Side-chain substitutions in a minibinder against ascidian Vps25

The binder covers a patch near the N terminus of vacuolar protein-sorting-associated protein 25 (Vps25) from Ascidiacea. This surface combines helical segments with loops, and its aromatic and proline side chains lie among polar and charged ones. The binder is a helical miniprotein of 71 residues. All structures and outcomes described here come from computation, and none has been measured in an assay.

Target sequence: MGTTSNFRWPWQYDFPPFFTMQKNADTRFKQTEAWCSLILDYHNHHKLFRLRVTDVLASPLFYNKAIDRRLTKPDVIEILSILHKKGNIEWEDKEKTVCKVFWKTPAQWSDIIFKWVNQSGLNNTVCTLHEITNGPHSSDQEFYALDDQILMQAIQILQASGKAELMGTEGVKFFT

Starting binder sequence: MSRRERRRERREEIEEFLREFRPWVRRLVRRARRRGELNEERVEEIYKEAYSQLLELFGIPDEEEEEERRR

In silico complex, binder last:
């Protein structure tokens, strides 16, 4: 797992009680907020837009082999439910086995994309949705390879505020 | 949950964290030694940083601890 060697783990990951859901409400709140942040940072670092619960339970994310500590499935589901309420995940099934992960909200993506469009001189022209996330001019941007549904939600936010207009099924025009 | 139950849970949590604190600091010191970064001043810094992080995780404001001491 060469890619995990470059990920910067937070200090809590090396502290064994971080892997035991605490009973004190104030401590548990800070604990679960730290887990939520860690989950999002991990998926952002590895560009993983989806999470399968059974896979991640065995992954370095929830299993620190160096100190022999891991979260249980009920603990992981509890933390993911918090992320769901925050708008950072969307379950793909009723059984809660797979979810989409949004380490940035559609609103945050909309701001980033709009800023890039203006900086690139693409305002008042028609772009394809594919050019935004997979084109040669966006290859160094955080939204490169962004999930199509998240991209659409971000564009719809811009459209609602008068900053963009969808053109058919694949195009968008951005306005200053 | 009763006030007595909350105090017992808090004490148990603190005891667990203190039990794990020294092994955790030893791991941090060992890591610094492997990097060639260790001296007496650095060991003290590691201890202080670890303790500060642990207090942050507890979610205890200084005022709450002071109020408990006054009782």
């Amino acid at each position: 797992m060469g890619t995990t060697s470059n990920f910067r783990w937070p200090w809590q990951y090396d502290f064994p009680p971080f892997f035991t859901m605490q009973k004190n409400a104030d401590t548990r709140f800070k604990q679960t907020e730290a887990w939520c942040s860690l989950i999002l940072d991990y998926h952002n670092h590895h560009k993983l837009f989806r999470l399968r619960v059974t896979d991640v339970l065995a992954s370095p994310l929830f299993y620190n082999k160096a100190i022999d500590r891991r979260l249980t499935k009920p603990d992981v589901i509890e933390i993911l439910s918090i992320l769901h309420k925050k708008g950072n995940i969307e379950w793909e099934d009723k059984e809660k086995t797979v979810c989409k992960v949004f380490w940035k909200t559609p609103a945050q993506w909309s701001d980033i994309i709009f800023k890039w469009v203006n900086q690139s001189g693409l305002n008042n022209t028609v772009c394809t949705l594919h050019e935004i996330t997979n084109g040669p001019h966006s290859s160094d941007q955080e939204f490169y390879a962004l999930d199509d549904q998240i991209l659409m939600q971000a564009i719809q936010i811009l459209q609602a505020s008068g900053k963009a207009e969808l053109m058919g099924t694949e195009g968008v025009k951005f306005f200053t | 949950m009763s006030r007595r139950e909350r105090r017992r849970e808090r004490r148990e949590e603190i005891e667990e964290f203190l039990r794990e604190f020294r092994p955790w600091v030893r791991r941090l010191v060992r890591r610094a030694r492997r990097r060639g970064e260790l001296n007496e001043e650095r060991v003290e810094e590691i201890y202080k940083e670890a303790y500060s992080q642990l207090l942050e995780l507890f979610g205890i404001p200084d005022e709450e601890e002071e109020e408990e001491r006054r009782r």

In the starting model, the binder's first helix runs from target Thr27, past Pro17 and Phe15, to Asp14, which forms salt bridges with binder Arg27 and Arg31. The second helix lies against target Trp11 and Phe15 and makes a main-chain hydrogen bond to Thr27. Each step below applies one or two substitutions to the incumbent, the best design so far, and is judged against it.

1. Together, p.Trp24Tyr and p.Leu57Phe are predicted to strengthen binding. In the second helix, Leu57 touches only target Trp11 and Phe15, whereas Phe57 gives up Phe15 and reaches Trp11, Gln12, Phe18, Lys30, Gln31 and Ala34. In the first helix, Tyr24 keeps the tryptophan's contacts with target Asp14 and Phe15 but not Trp11, and binder Glu13 loses its hold on target Thr27. The phenyl ring plausibly fills a recess that leucine leaves partly empty, although the gain cannot be assigned to either substitution alone. Both enter the incumbent.

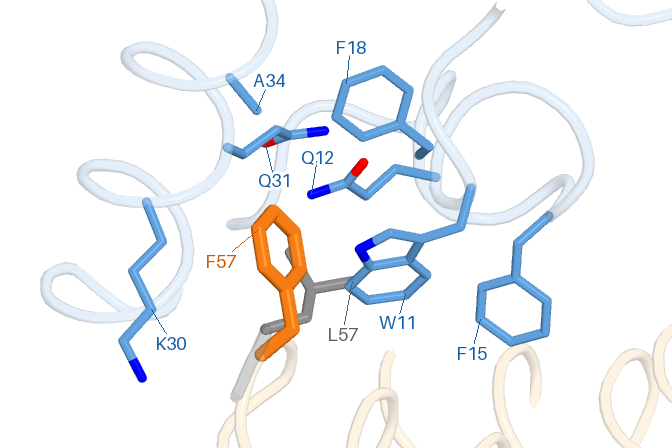
The p.Leu57Phe site among target Trp11, Phe18, Lys30, Gln31 and Ala34, with the old side chain in gray, the new one in orange and target residues in blue. Dashes in these pictures mark polar contacts in a single prediction; the text goes by what most predictions agree on, which may be fewer bonds.

2. With p.Glu66Ala, predicted affinity is essentially unchanged. The position lies in the binder's third helix, and neither glutamate nor alanine makes a lasting contact with the target, so the lost charge probably has little bearing on the interface. The incumbent stands.

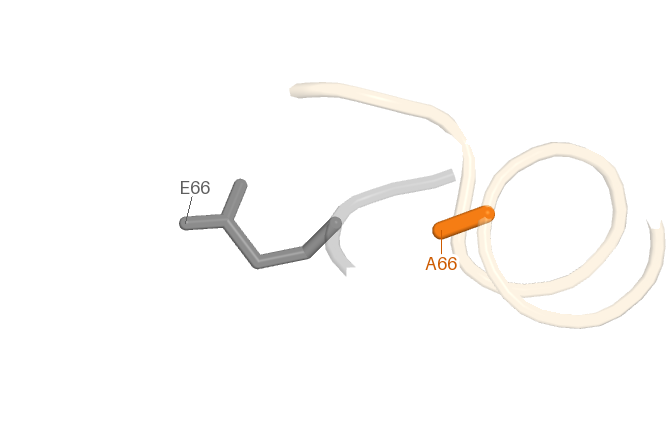
The p.Glu66Ala site, with the old binder laid onto the new pose and no target residue near enough to draw.

3. The substitution p.Tyr24Lys makes predicted affinity fall sharply. Tyr24 rests on target Asp14 and Phe15, but with lysine the binder can no longer be placed reliably, so its new contacts are unknown. Lysine might seem a natural partner for the aspartate, yet its flexible, charged chain offers no flat face to the phenylalanine. Since both tryptophan and tyrosine support a modelled interface, the ring appears to be what matters. Tyr24 is retained.

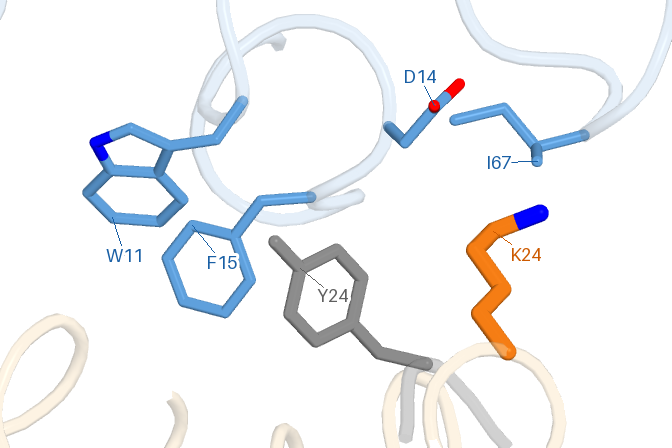
The p.Tyr24Lys site beside target Trp11, Asp14, Phe15 and Ile67.

4. Combining p.Glu56Asp with p.Phe58His is predicted to be strongly deleterious. In the incumbent, these second-helix residues donate or accept main-chain hydrogen bonds, Glu56 with target Lys30 and Phe58 with target Thr27. The Phe58 ring also lies against target Phe15, Pro17, Gln22 and Thr27. The variant yields no trustworthy arrangement of the complex. A smaller, more polar histidine may suit that partly hydrophobic surface poorly, but this step alone cannot separate the two substitutions. Neither is kept.

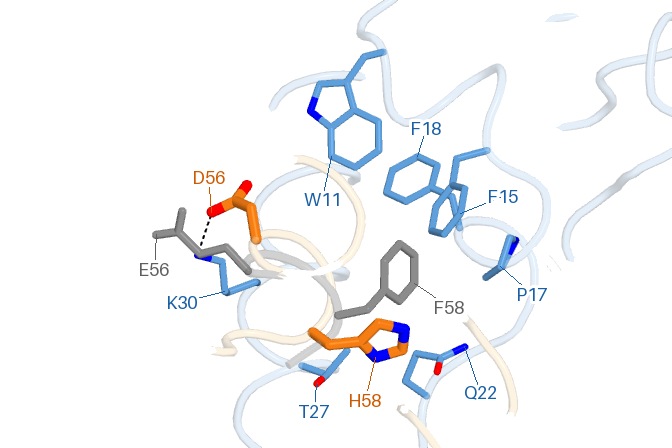
The p.Phe58His and p.Glu56Asp sites with target Phe15, Pro17, Gln22, Thr27 and Lys30.

5. Computed binding goes up with p.Phe17Leu. In the incumbent, this first-helix phenylalanine touches only target Phe15, whereas leucine touches both Phe15 and Pro17. Further along the helix, binder Glu9 gains a salt bridge with target Lys23 and binder Arg10 a hydrogen bond to target Thr27, while binder Glu20 loses contact with target Pro16. A compact, branched side chain may let the helix settle more favorably against the target while preserving hydrophobic contact. This variant becomes the incumbent.

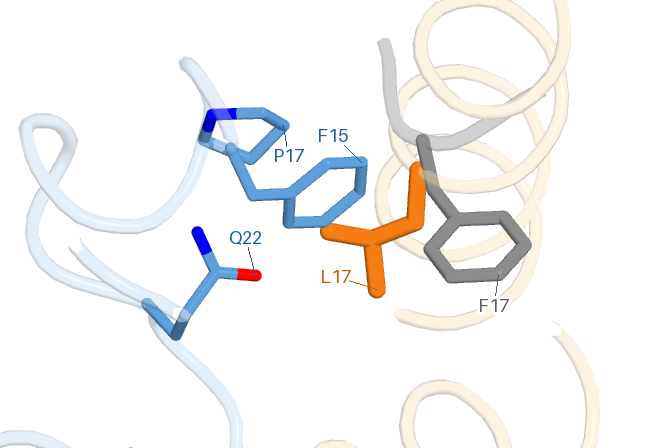
The p.Phe17Leu site next to target Phe15, Pro17 and Gln22.

6. Predicted affinity decreases greatly when p.Glu13Ala is paired with p.Leu17Met. Binder Glu13 lies against target Gln22 and Lys23 and hydrogen-bonds to the main chain of Lys23 and Asn24. Alanine has no side-chain group to make those bonds and only grazes target Asn24 and Thr27. Met17 holds neither of the leucine's contacts, with target Phe15 and Pro17, and has no stable replacement. Binder Arg10 also lets go of target Asn24 and Thr27, although binder Leu54 gains target Trp11. The first helix thus seems to lose a polar and a hydrophobic anchor at once, in unknown proportions, and the pair is discarded.

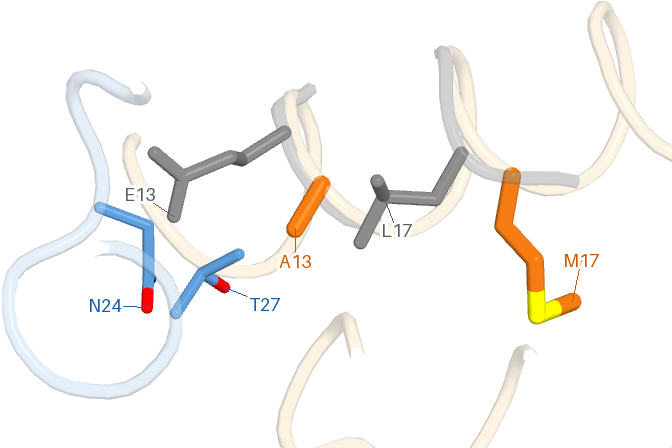
The p.Glu13Ala and p.Leu17Met sites near target Asn24 and Thr27, with the old binder laid onto the new pose.

7. The substitution p.Glu63Asp is predicted to be neutral. It shortens an acidic side chain in the third helix while keeping its charge, and neither form engages the target consistently. The incumbent keeps Glu63.

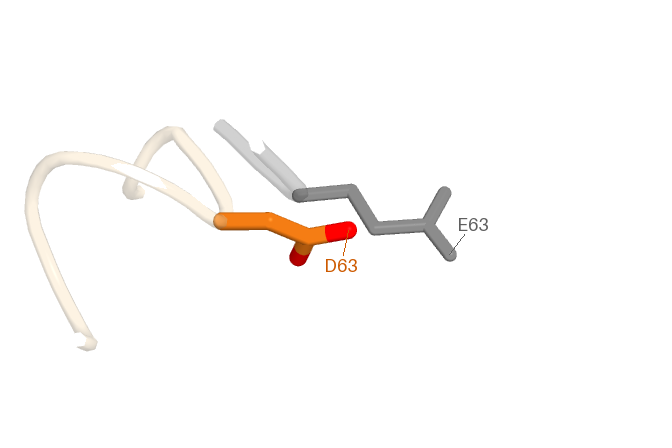
The p.Glu63Asp site, with no target residue close enough to be drawn.

8. Introducing p.Gln53His is predicted to weaken binding greatly. Both side chains touch target Trp11 from the second helix, so the local contact does not explain the loss. Elsewhere, binder Phe57 parts from target Lys30 and Ala34 and binder Glu13 from target Gln22, while binder Glu20 gains target Pro16. One inference is that the rigid imidazole fits less easily than glutamine and shifts the helix, drawing Phe57 partly out of its recess. Gln53 stays.

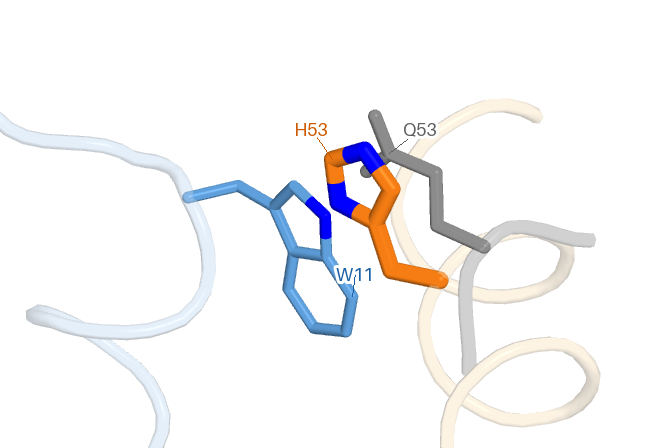
The p.Gln53His site beside target Trp11.

9. The pair p.Arg11Glu and p.Leu55Arg leaves computed binding about where it was. One reverses a charge in the first helix and the other adds a charge to the second, but neither position has a persistent target contact before or after, which probably explains the tolerance. Binder Tyr24, which touches target Trp11 in the current incumbent, loses that contact at no evident cost. The incumbent is unchanged.

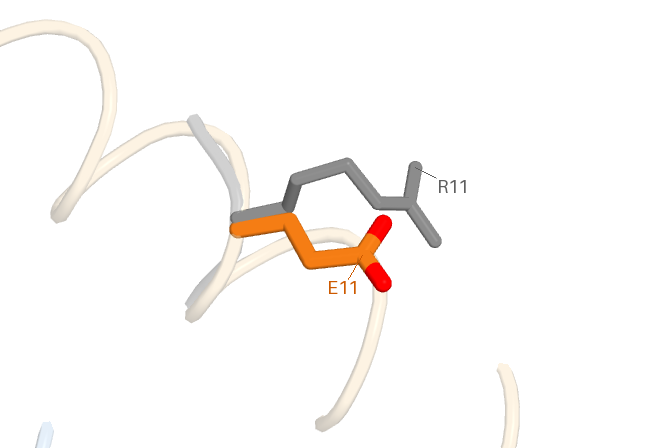
The p.Arg11Glu site, with no target residue near enough to show.

10. With p.Glu9Arg and p.Glu20Arg, predicted affinity falls steeply. In the incumbent's first helix, Glu9 forms a salt bridge with target Lys23, and Glu20 lies across target Phe15 and Pro17. The variant has no dependable modelled position on the target. Arg9 would face a like charge, and the longer Arg20 might crowd the prolines or be repelled by target Arg69 nearby. Either could account for the result, and both glutamates are retained.

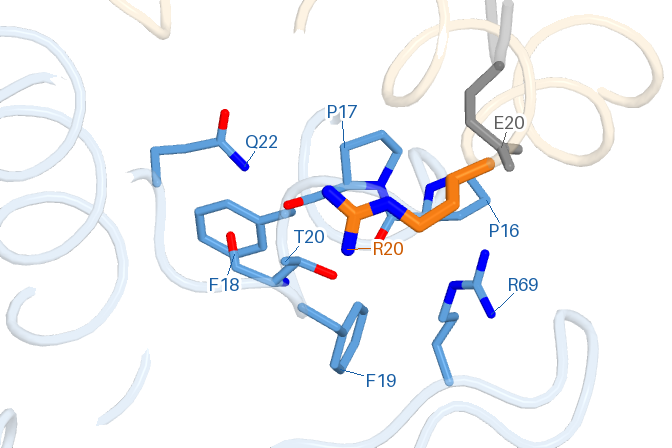
The p.Glu20Arg site, with the variant laid onto the earlier design's pose, near target Pro16, Pro17, Phe18, Gln22 and Arg69.

11. Predicted affinity hardly moves with p.Ala50Ser. This second-helix position makes no sustained contact with the target as either residue, and the added hydroxyl appears to be tolerated. Binder Tyr24 again loses target Trp11, which suggests that this particular contact is dispensable. The substitution is not carried forward.

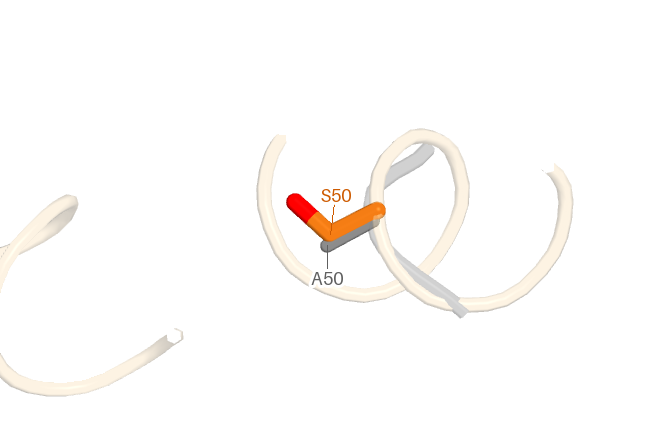
The p.Ala50Ser site, with no target residue within drawing range.

12. Computed binding goes down markedly with p.Glu56Trp. The glutamate contributes a hydrogen bond from its main chain to target Lys30, and tryptophan exchanges this for contacts with target Trp11, Gln12, Lys30 and Gln31. The wider interface rearranges as well. Among other changes, binder Glu16 gains a salt bridge with target Arg69, but binder Arg10 loses its bond to target Thr27 and binder Glu20 leaves target Phe15. The indole touches residues that binder Phe57 already uses and may displace the binder, so that added contact need not mean a better fit. Glu56 remains.

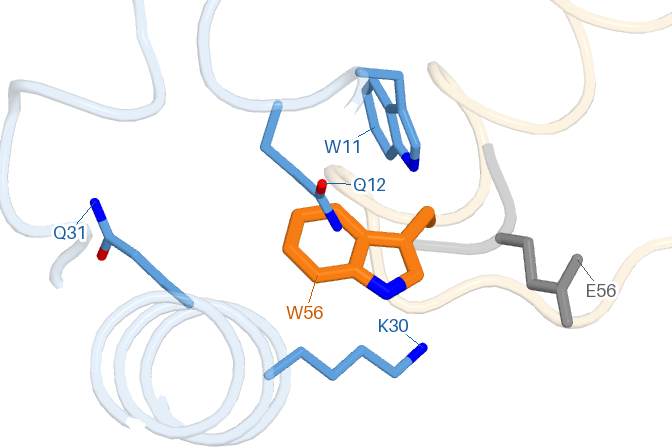
The p.Glu56Trp site among target Trp11, Gln12, Lys30 and Gln31.

13. On its own, p.Glu56Asp is predicted to have no appreciable effect on binding. Aspartate preserves both the negative charge and the main-chain hydrogen bond to target Lys30. This tolerance points to p.Phe58His as the likely cause of the loss in step 4, although that comparison uses an earlier incumbent and histidine is never tested alone. The incumbent keeps its glutamate.

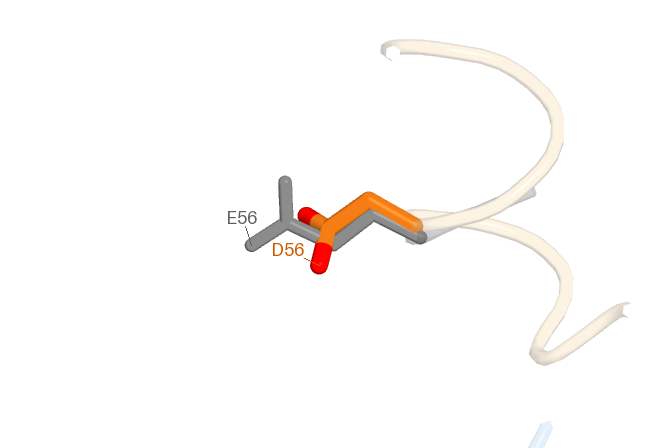
The p.Glu56Asp site, for which no target residue is close enough to be drawn.

14. Predicted affinity decreases with p.Arg10Val and p.Phe57Leu. Val10 still touches target Asn24 but cannot make the arginine's hydrogen bond to target Thr27. Leu57 keeps target Trp11, Gln12 and Phe18 but falls short of Lys30, Gln31 and Ala34. Binder Glu9 also loses its salt bridge with target Lys23 and binder Leu17 its contact with target Phe15, while binder Phe58 picks up target Gln31. The result agrees with the reading of step 1 that phenylalanine fills the recess better, but the valine prevents a clean attribution. Neither substitution is adopted.

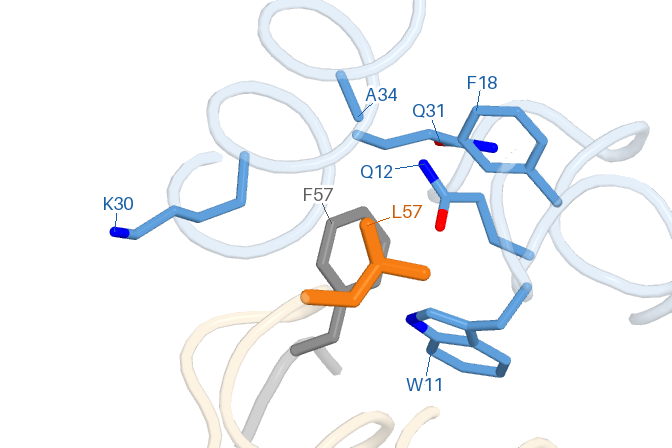
The p.Phe57Leu site among target Trp11, Gln12, Phe18, Lys30, Gln31 and Ala34.

15. The substitution p.Phe57Tyr is predicted to be highly deleterious. Tyrosine keeps the contacts with target Trp11, Gln12, Lys30, Gln31 and Ala34 and adds a hydrogen bond to the main chain of Lys30, but it loses target Phe18. Binder Glu20 meanwhile gains target Pro16. The recess may lack room for the hydroxyl, or burying that polar group may cost more than the new bond returns. Phe57 is retained.

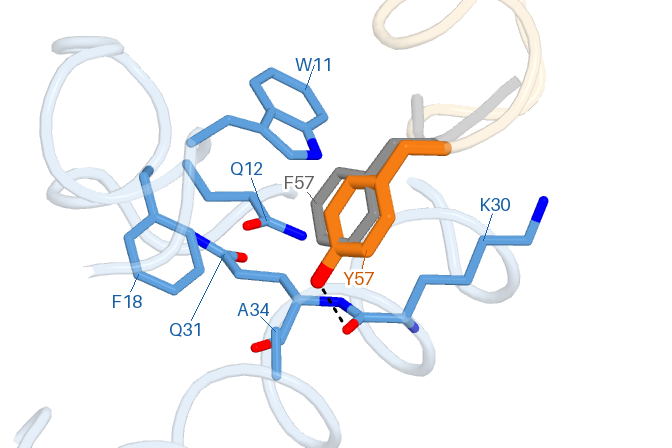
The p.Phe57Tyr site surrounded by target Trp11, Gln12, Phe18, Lys30, Gln31 and Ala34.

The best design overall is the incumbent from step 5, which carries p.Phe17Leu, p.Trp24Tyr and p.Leu57Phe. Its interface is modelled with confidence, and it is predicted to bind far more strongly than the starting design.

Final binder sequence: MSRRERRRERREEIEELLREFRPYVRRLVRRARRRGELNEERVEEIYKEAYSQLLEFFGIPDEEEEEERRR

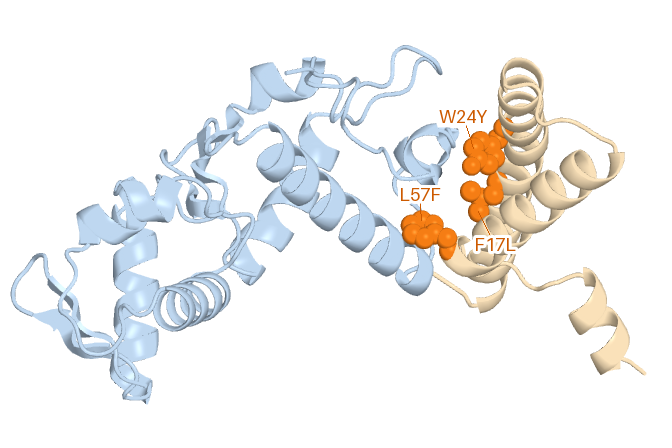
The whole final complex, with the target in pale blue, the binder in pale orange and the side chains that differ from the start as orange spheres.

Against this target, the predictions favor a closely fitted hydrophobic center on the binder's first two helices. Binder position 57 does best with phenylalanine, which spans the target recess from Trp11 and Phe18 to Ala34. Around target Phe15, they favor an aromatic ring at binder position 24, leucine over phenylalanine at 17 and, on less direct evidence, phenylalanine at 58. Binder position 53 prefers glutamine to histidine, and 56 accepts either acidic residue.

At the polar rim, the predictions favor keeping binder Glu9, Arg10 and Glu13 against target Lys23, Asn24 and Thr27, and binder Glu20 over target Phe15 and Pro17, although these are altered only in pairs. Binder Arg27 and Arg31 bond to target Asp14 but remain untested. The changes to avoid are lysine at binder position 24, tryptophan at 56, a hydroxyl on the ring at 57 and the joint reversal of charge at 9 and 20. Substitutions at binder positions 11, 50, 55, 63 and 66, which have no stable contact with the target, leave predicted affinity much the same.